User: The target is phosphoheptose isomerase from Pseudomonadota: MQRALQEHQQLFAQLHGLGGAIEQTAERIADALRRGNKLLLCGNGGSAADAEHFAAELAGRFLHDRPALAAVALSGSGALLSCIGNDYGFEHVFARQVAALGVPGDCLVGLSTSGRSPNVLAAMREGRTRGLTTIGLTGQREGNLLAEACDHVIAVPHTATARIQEAHGFIVHALCGLIEIQLGHG

The starting minibinder is: RLLFQTSFPVSELAKARQTVKNMRESYKKGKLGSDNIRFKLQRKGNKIFVRIYDDDDDDDDDDDDV

Co-folded model of the target and the binder:
């Protein structure tokens, strides 16, 4: 408990320095939404929960009563995940949905604390090929491949999955607030 | 270590430069645990990357191939 809390506090003290990065990210997403484009979001495990949380804050609600914003997490259908996983392999479960749903100008957000998740990387490559803006939320673990796969990356300064996901949760909320402000709802 | 990256088509070099200028200004207003925040503008293929690093390097080159 004490070590985890201390690591959390130390990491969050450093997040102050990501303010400009978070603002730039919100601007890219808000611009896409303003054009009538949408967000597609993906991740595994706790990062899938973060992707779904982000989508719910936009398509559902965050702080203000306002029109629904176009966001979809690609982890939300067990039938779809099992179909793609069984027929094509689990590394394709997000990329195939990007191929089906993505259009030029959309944003694709991939959350991967390791930066090495094969299905997230495959989705980013598919998104890039199809003209989506690729946005990665990751950390500082060795062997991270997300920066090469994404046009846009926030890499929180930590290596432990739990600490990285805590920071990603804060970043998601910060992005939602900034997006609402930029779209004139805050 | 890389904290942030974004990219622009090479045809939008002016936007990339303005983005670096805006982010440098934002970081001057903020406080960080490390004073070694570096901004780089780096061309790779048909894209221009704006990157932010948190390094202890005191003489690292901020100029790029752009």
């Amino acid at each position: 408990m004490q070590r985890a809390l201390q690591e959390h506090q130390q990491l969050f003290a450093q997040l102050h320095g990501l303010g400009g990065a978070i603002e730039q990210t919100a601007e890219r997403i808000a611009d896409a939404l303003r054009r009538g484009n949408k967000l597609l979001l993906c991740g595994n495990g706790g990062s899938a929960a973060d992707a779904e949380h982000f989508a719910a804050e936009l398509a559902g609600r965050f702080l203000h009563d306002r029109p629904a914003l176009a966001a979809v997490a690609l982890s939300g259908s067990g039938a779809l995940l099992s179909c793609i996983g069984n027929d094509y392999g689990f590394e394709h479960v997000f990329a195939r949905q990007v191929a089906a749903l993505g259009v030029p100008g959309d944003c694709l957000v991939g959350l991967s604390t390791s930066g090495r998740s094969p299905n997230v990387l495959a989705a980013m490559r598919e998104g890039r090929t199809r003209g989506l803006t690729t946005i990665g939320l990751t950390g500082q673990r060795e062997g991270n491949l997300l920066a090469e796969a994404c046009d846009h990356v926030i890499a929180v300064p930590h290596t432990a999955t739990a600490r990285i996901q805590e920071a990603h949760g804060f970043i998601v909320h910060a992005l939602c607030g900034l997006i609402e402000i930029q779209l004139g709802h805050g | 270590r890389l904290l942030f990256q974004t990219s622009f088509p090479v045809s939008e070099l002016a936007k990339a430069r303005q983005t670096v200028k805006n982010m440098r200004e934002s970081y001057k207003k903020g406080k960080l645990g490390s004073d070694n925040i570096r901004f780089k503008l780096q061309r790779k293929g048909n894209k221009i990357f704006v990157r932010i690093y948190d390094d202890d390097d005191d003489d690292d080159d901020d100029d790029d191939d752009v």

All structures and effects of edits here are computed predictions, not measurements.

The first variant combines F4Y and T6D in the binder's first strand. F4 rests against target A21, Q24 and H152, while T6 hydrogen-bonds to target R28 and H152. Where does it land relative to the start?

Reply: Below it in predicted binding, so the start remains the incumbent. D6 forms a salt bridge with target R28 and still bonds to H152, but Y4 loses contact with H152. Either edit could be responsible.

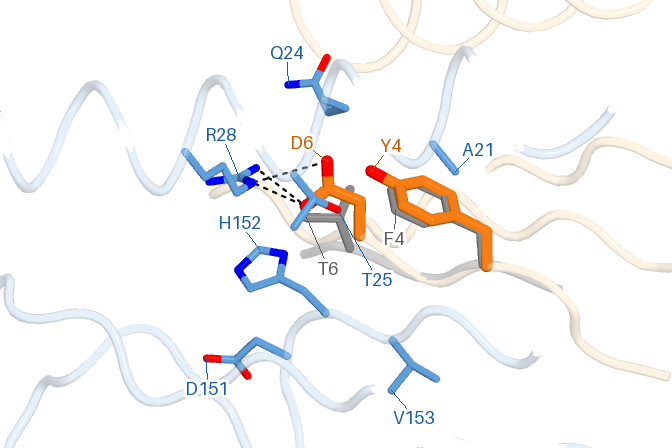
F4Y and T6D near target A21, Q24, R28 and H152, with old side chains gray, new ones orange and target residues blue. Here and below, any dashes link polar atoms that lie close in one sampled model; only those that persist from model to model count as bonds in the text.

User: Binder loop residue R1 lies against target Q140 and P157, and helix residue G30 grazes target H16. Would R1I with G30Y be worth keeping?

Reply: No, predicted binding declines. The variant has no reliable placement on the target, so contacts cannot explain why.

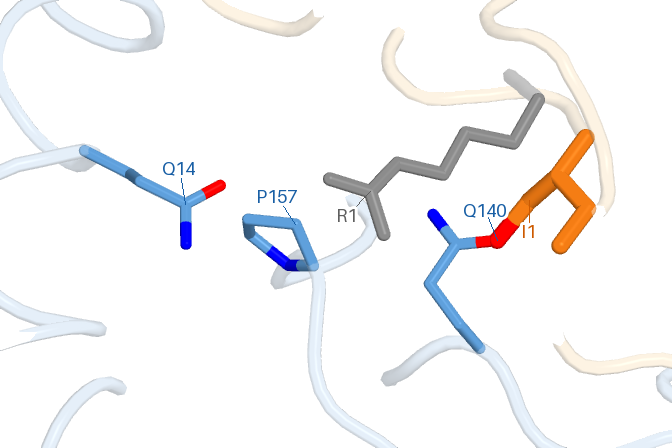
R1I beside target Q14, Q140 and P157.

User: Would you expect T6S with N22R to help? T6 bonds to target R28 and H152, while N22, in the binder's helix, has no lasting contact.

Reply: Yes, it should help, and this becomes the incumbent. S6 keeps both hydrogen bonds and adds target Q24, while R22 forms a salt bridge with target E27. Serine may fit this polar patch more easily, and arginine has the reach and charge to meet the glutamate, but their contributions cannot be separated.

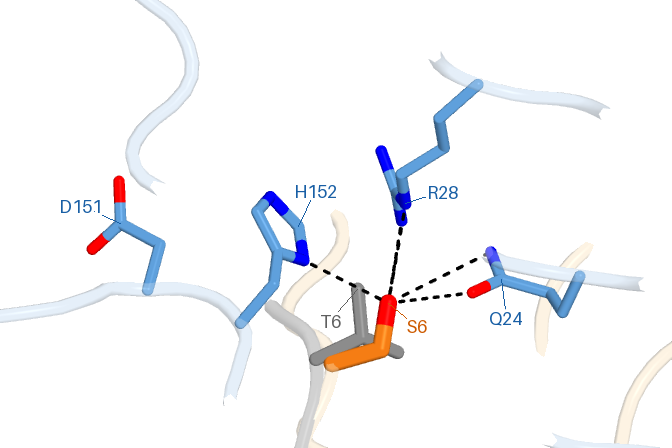
T6S among target Q24, R28, D151 and H152.

User: The binder's L2 backbone bonds to target Q140, and F4 now touches target A21 and I154. Where does L2I with F4I land?

Reply: Below the incumbent in the predictions. I2 adds contact with target A147, and I4 meets target L18 and A21, but binder S6 loses its bond to target R28, and S7 its bond to H152. The β-branched side chains may shift the strand away from these polar partners.

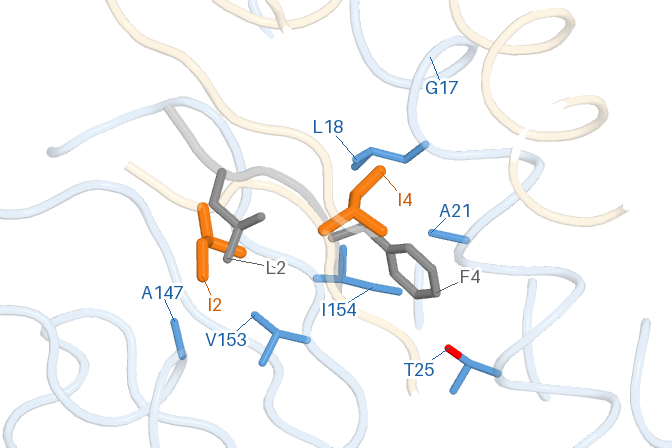
F4I and L2I with target L18, A21, A147 and I154.

User: Would F4Y be worth adopting alongside S34D? F4 sits against target A21 and I154, and binder loop residue S34 has no regular partner.

Reply: Not especially; predicted binding barely changes, and the incumbent stays. Y4 keeps the same contacts, and D34 gains none. Tyrosine appears tolerable here, which hints that T6D causes the earlier decline, although the backgrounds differ.

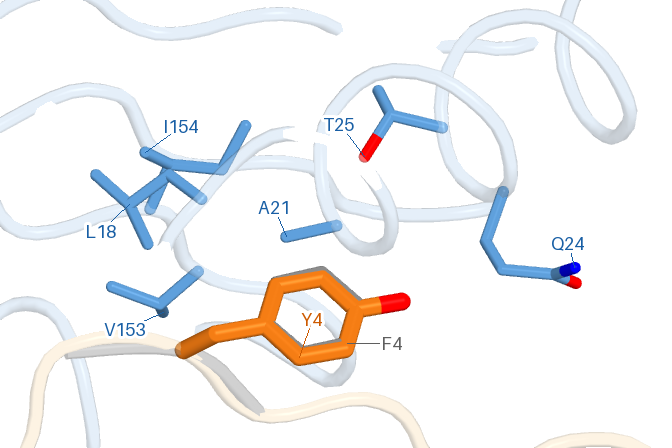
F4Y near target L18, A21, Q24 and I154.

User: M23, in the binder's helix, lies over target G20 and Q24. Should M23Y help it engage?

Reply: No, it is predicted to hinder engagement severely, and no dependable bound arrangement emerges. Glycine lets another helix approach closely, so a rigid ring probably cannot fit where flexible methionine does.

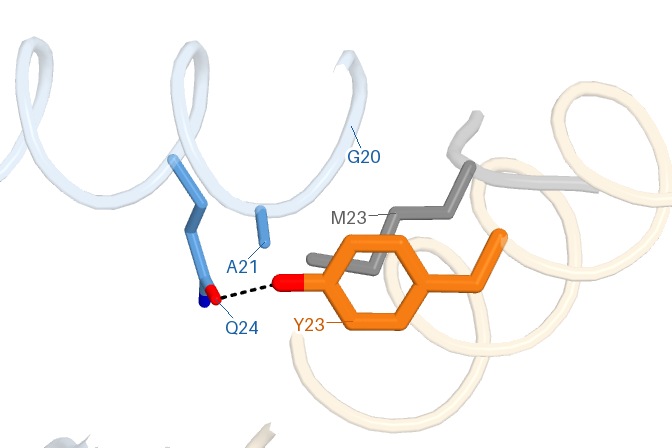
M23Y facing target G20, A21 and Q24.

User: How does R1A with F4L compare with the incumbent? R1 contacts target Q140 and P157, and F4 contacts target A21 and I154.

Reply: It is predicted to fall far below. The binder's position becomes uncertain, leaving no trustworthy contacts to show which edit matters.

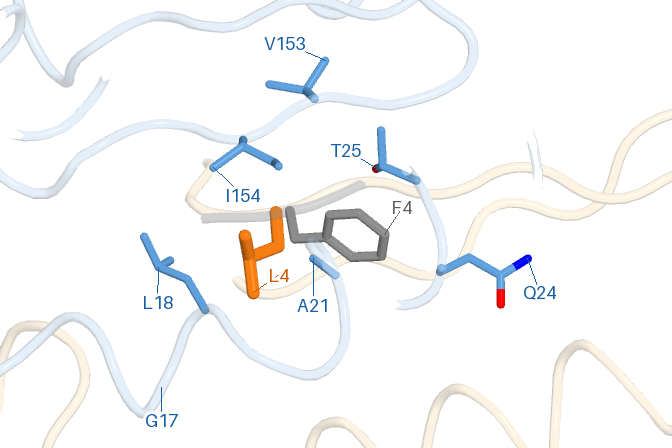
F4L amid target L18, A21 and I154.

User: Binder strand residue S7 uses its backbone to hydrogen-bond with target R28, H152 and the D151 backbone. Is S7A worth keeping?

Reply: Yes, predicted binding improves, and S7A joins the incumbent. A7 retains those bonds and also nestles against target D151. The hydroxyl seems dispensable because the main chain does the bonding, and a methyl group may fit this spot better.

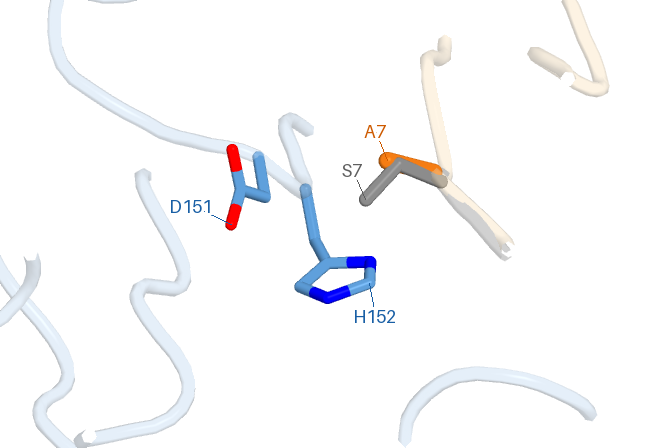
S7A next to target D151 and H152.

User: Binder L3 touches target L18 and P157 and pairs with the A155 backbone, while binder loop residue I37 makes no consistent contact. Would you expect L3D with I37N to help?

Reply: No, modelled engagement suffers greatly, with no convincing pose. Placing a charge against that nonpolar patch is probably costly, though I37N might also disturb the binder's fold.

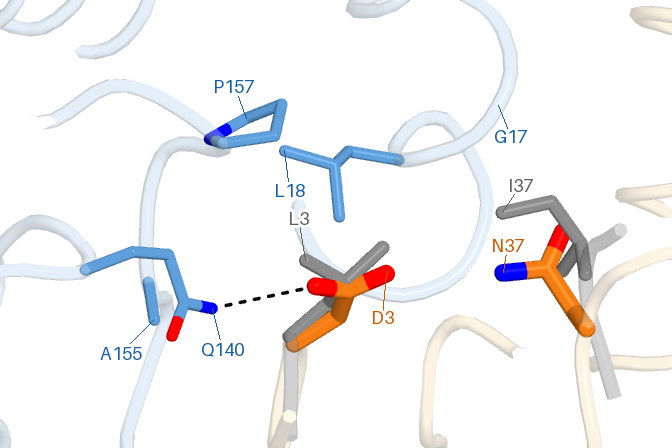
L3D and I37N, with target L18, A155 and P157.

User: Where does L3I with K31N land? L3 has those same partners, and the backbone of binder loop residue K31 bonds to target H16.

Reply: Far below the incumbent, by prediction. I3 preserves the backbone pairing with target A155 but loses L18 and P157, and N31 lets go of target H16. Leucine's shape may matter beyond its hydrophobicity, although the loop edit could share the blame.

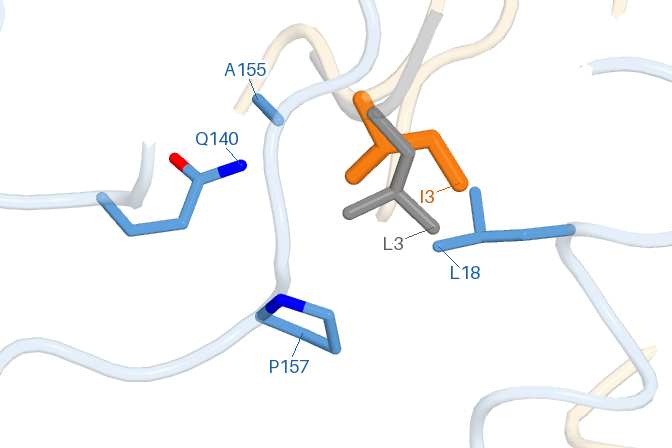
L3I beside target L18, Q140, A155 and P157.

User: Y27, in the binder's helix, leans on target H16 and G17. Would Y27F be worth adopting?

Reply: Not especially; computed binding is about the same, so Y27 stays. F27 keeps target G17 but loses H16, while binder T19 gains a hydrogen bond to target Q24, and binder S26 one to the target G17 backbone. The helix may resettle with gains and losses roughly balanced.

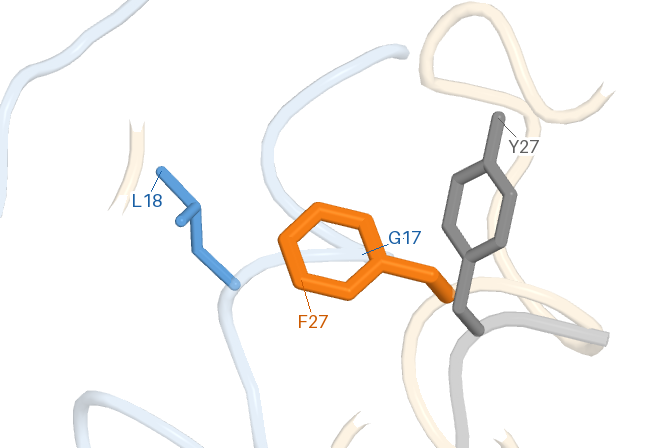
Y27F near target G17 and L18, with the old binder overlaid on the new pose.

User: Binder I37 has no stable target contact, and F49, in the third strand, only brushes target D151. Should I37P with F49M help?

Reply: No, it is expected to hinder binding badly. Neither position changes its contacts, and binder Y27 loses target H16, which hardly explains so large a drop. Proline's backbone restriction or the loss of the ring might disrupt the binder's own structure.

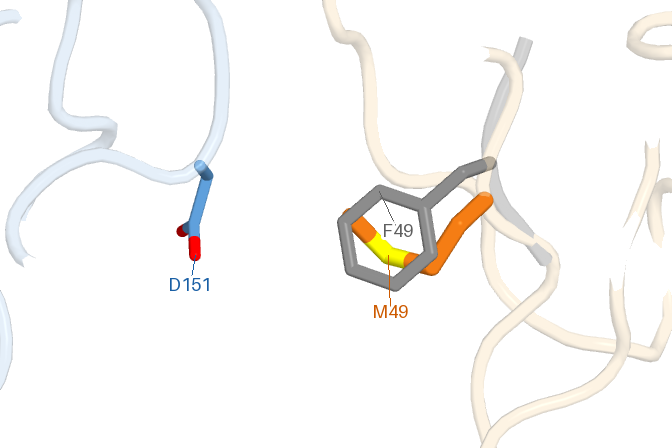
F49M beside target D151.

User: Where does R1G with L32V fall? In the binder's loops, R1 now rests on target Q140, and L32 just skims target H16.

Reply: Above the incumbent in predicted binding, so both edits carry forward. G1 scarcely reaches Q140, but V32 settles against target G17, L18 and P157. Binder L2 also gains target A147 and V153, and L3 gains Q140, though some contacts elsewhere lapse. Compact valine may suit that nonpolar patch while glycine frees the terminus, but neither edit is tested alone.

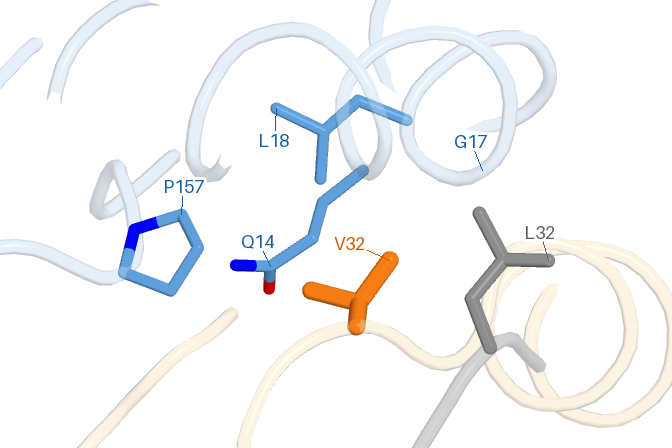
L32V with target G17, L18 and P157, the old binder superimposed on the new pose.

User: Binder F4 now contacts target A21. Would F4L alone be worth keeping?

Reply: No, predicted binding declines sharply. L4 touches target L18, A21 and I154, yet binder S6, A7 and S26 lose hydrogen bonds to target R28, H152 and G17, respectively. An aromatic ring probably holds the strand and helix in place, consistent with tyrosine being tolerable and the isoleucine variant faring worse.

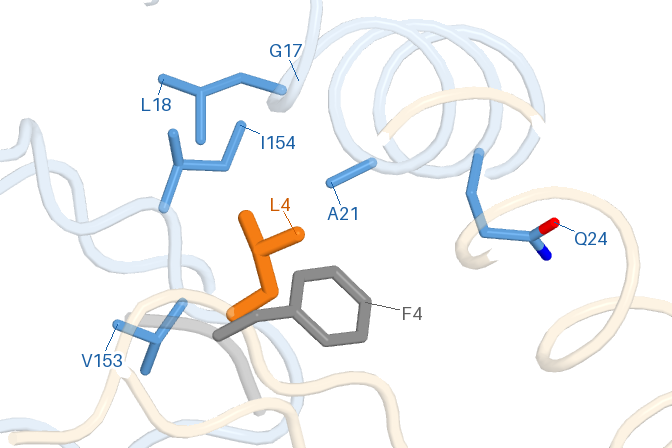
F4L surrounded by target G17, L18, A21 and I154.

User: Binder R22 forms salt bridges with target E23 and E27, and F49 lightly touches target D151. Would you expect R22Q with F49N to help?

Reply: No, it should hinder engagement greatly. Neither new residue holds a target contact. Neutral glutamine cannot replace the charge pairing, a plausible cost, but asparagine at 49 may also weaken the binder's internal packing.

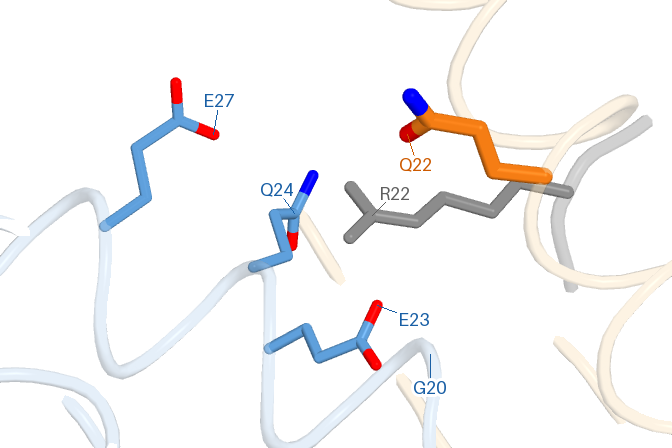
R22Q opposite target E23, Q24 and E27.

User: In the binder's loop, K31 grazes target Q14, and V32 covers target G17, L18 and P157. Where does K31M with V32D land?

Reply: Below the incumbent, according to the predictions. Both positions disengage, and binder L2 and L3 lose their recently gained contacts. Aspartate likely prefers water to that nonpolar surface, though K31M may contribute.

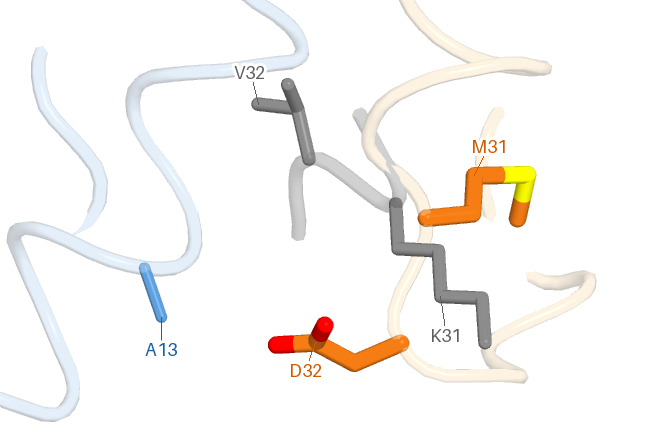
V32D and K31M with target A13, the old binder laid over the new pose.

User: Binder L3 touches target Q140 and P157 and pairs with A155, while binder A7 pairs with target D151 and bonds to H152. Would L3F with A7P be worth adopting?

Reply: No, predicted binding drops steeply, and the binder cannot be placed with confidence. Proline lacks the amide hydrogen used in strand pairing, and phenylalanine may crowd position 3, so either could unseat the strand.

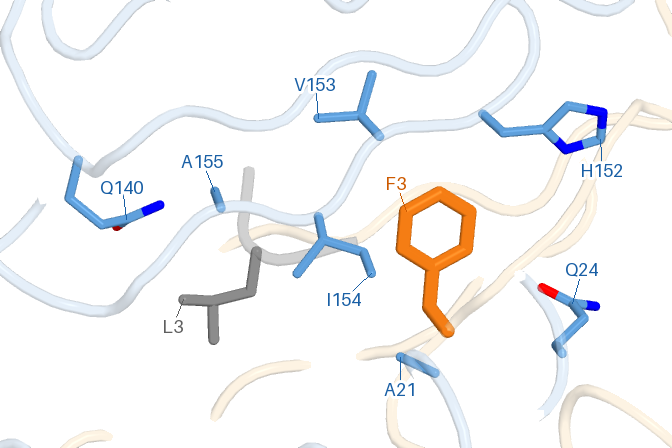
L3F near target Q140, I154 and A155, with the variant overlaid on the earlier design's pose.

User: Which design is best overall?

Reply: The incumbent carrying R1G, T6S, S7A, N22R and L32V is predicted to bind far better than the start, with a confidently modelled interface. Its sequence is: GLLFQSAFPVSELAKARQTVKRMRESYKKGKVGSDNIRFKLQRKGNKIFVRIYDDDDDDDDDDDDV

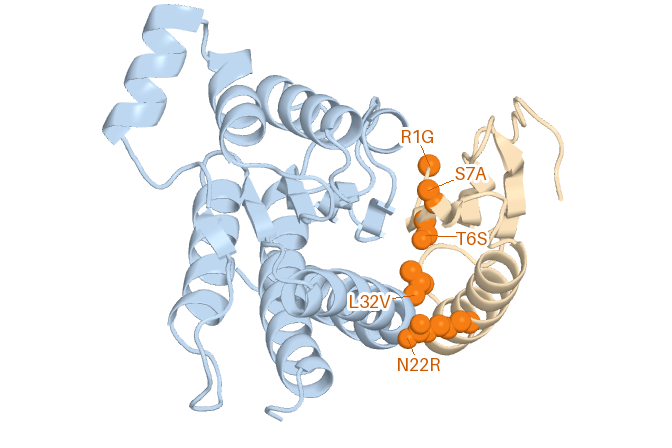
The whole final complex, with the target pale blue, the binder pale orange and side chains that differ from the start as orange spheres.

User: What does this target want from a binder?

Reply: The predictions favor a strand that pairs with the target's own, joining the backbones of binder L3, Q5 and A7 to target A155, V153 and D151. Along it, they favor leucine at 3, an aromatic ring at 4 beside target A21, a small hydrogen-bonding residue at 6 for target Q24, R28 and H152, and alanine at 7.

Elsewhere on the binder, they favor a positive charge at 22 facing target E23 and E27, flexible methionine at 23 over target G20 and A21, and a compact hydrophobic residue at 32 against target G17, L18 and P157, accompanied by glycine at 1. Single edits support the preferences at 4, 7 and 23; the others rest on paired edits and are less certain.

The predictions argue most clearly against leucine at 4 and tyrosine at 23. More tentatively, they disfavor aspartate against the nonpolar patches, proline in the pairing strand, and disturbing binder I37 and F49, which may support the fold despite having little contact with the target.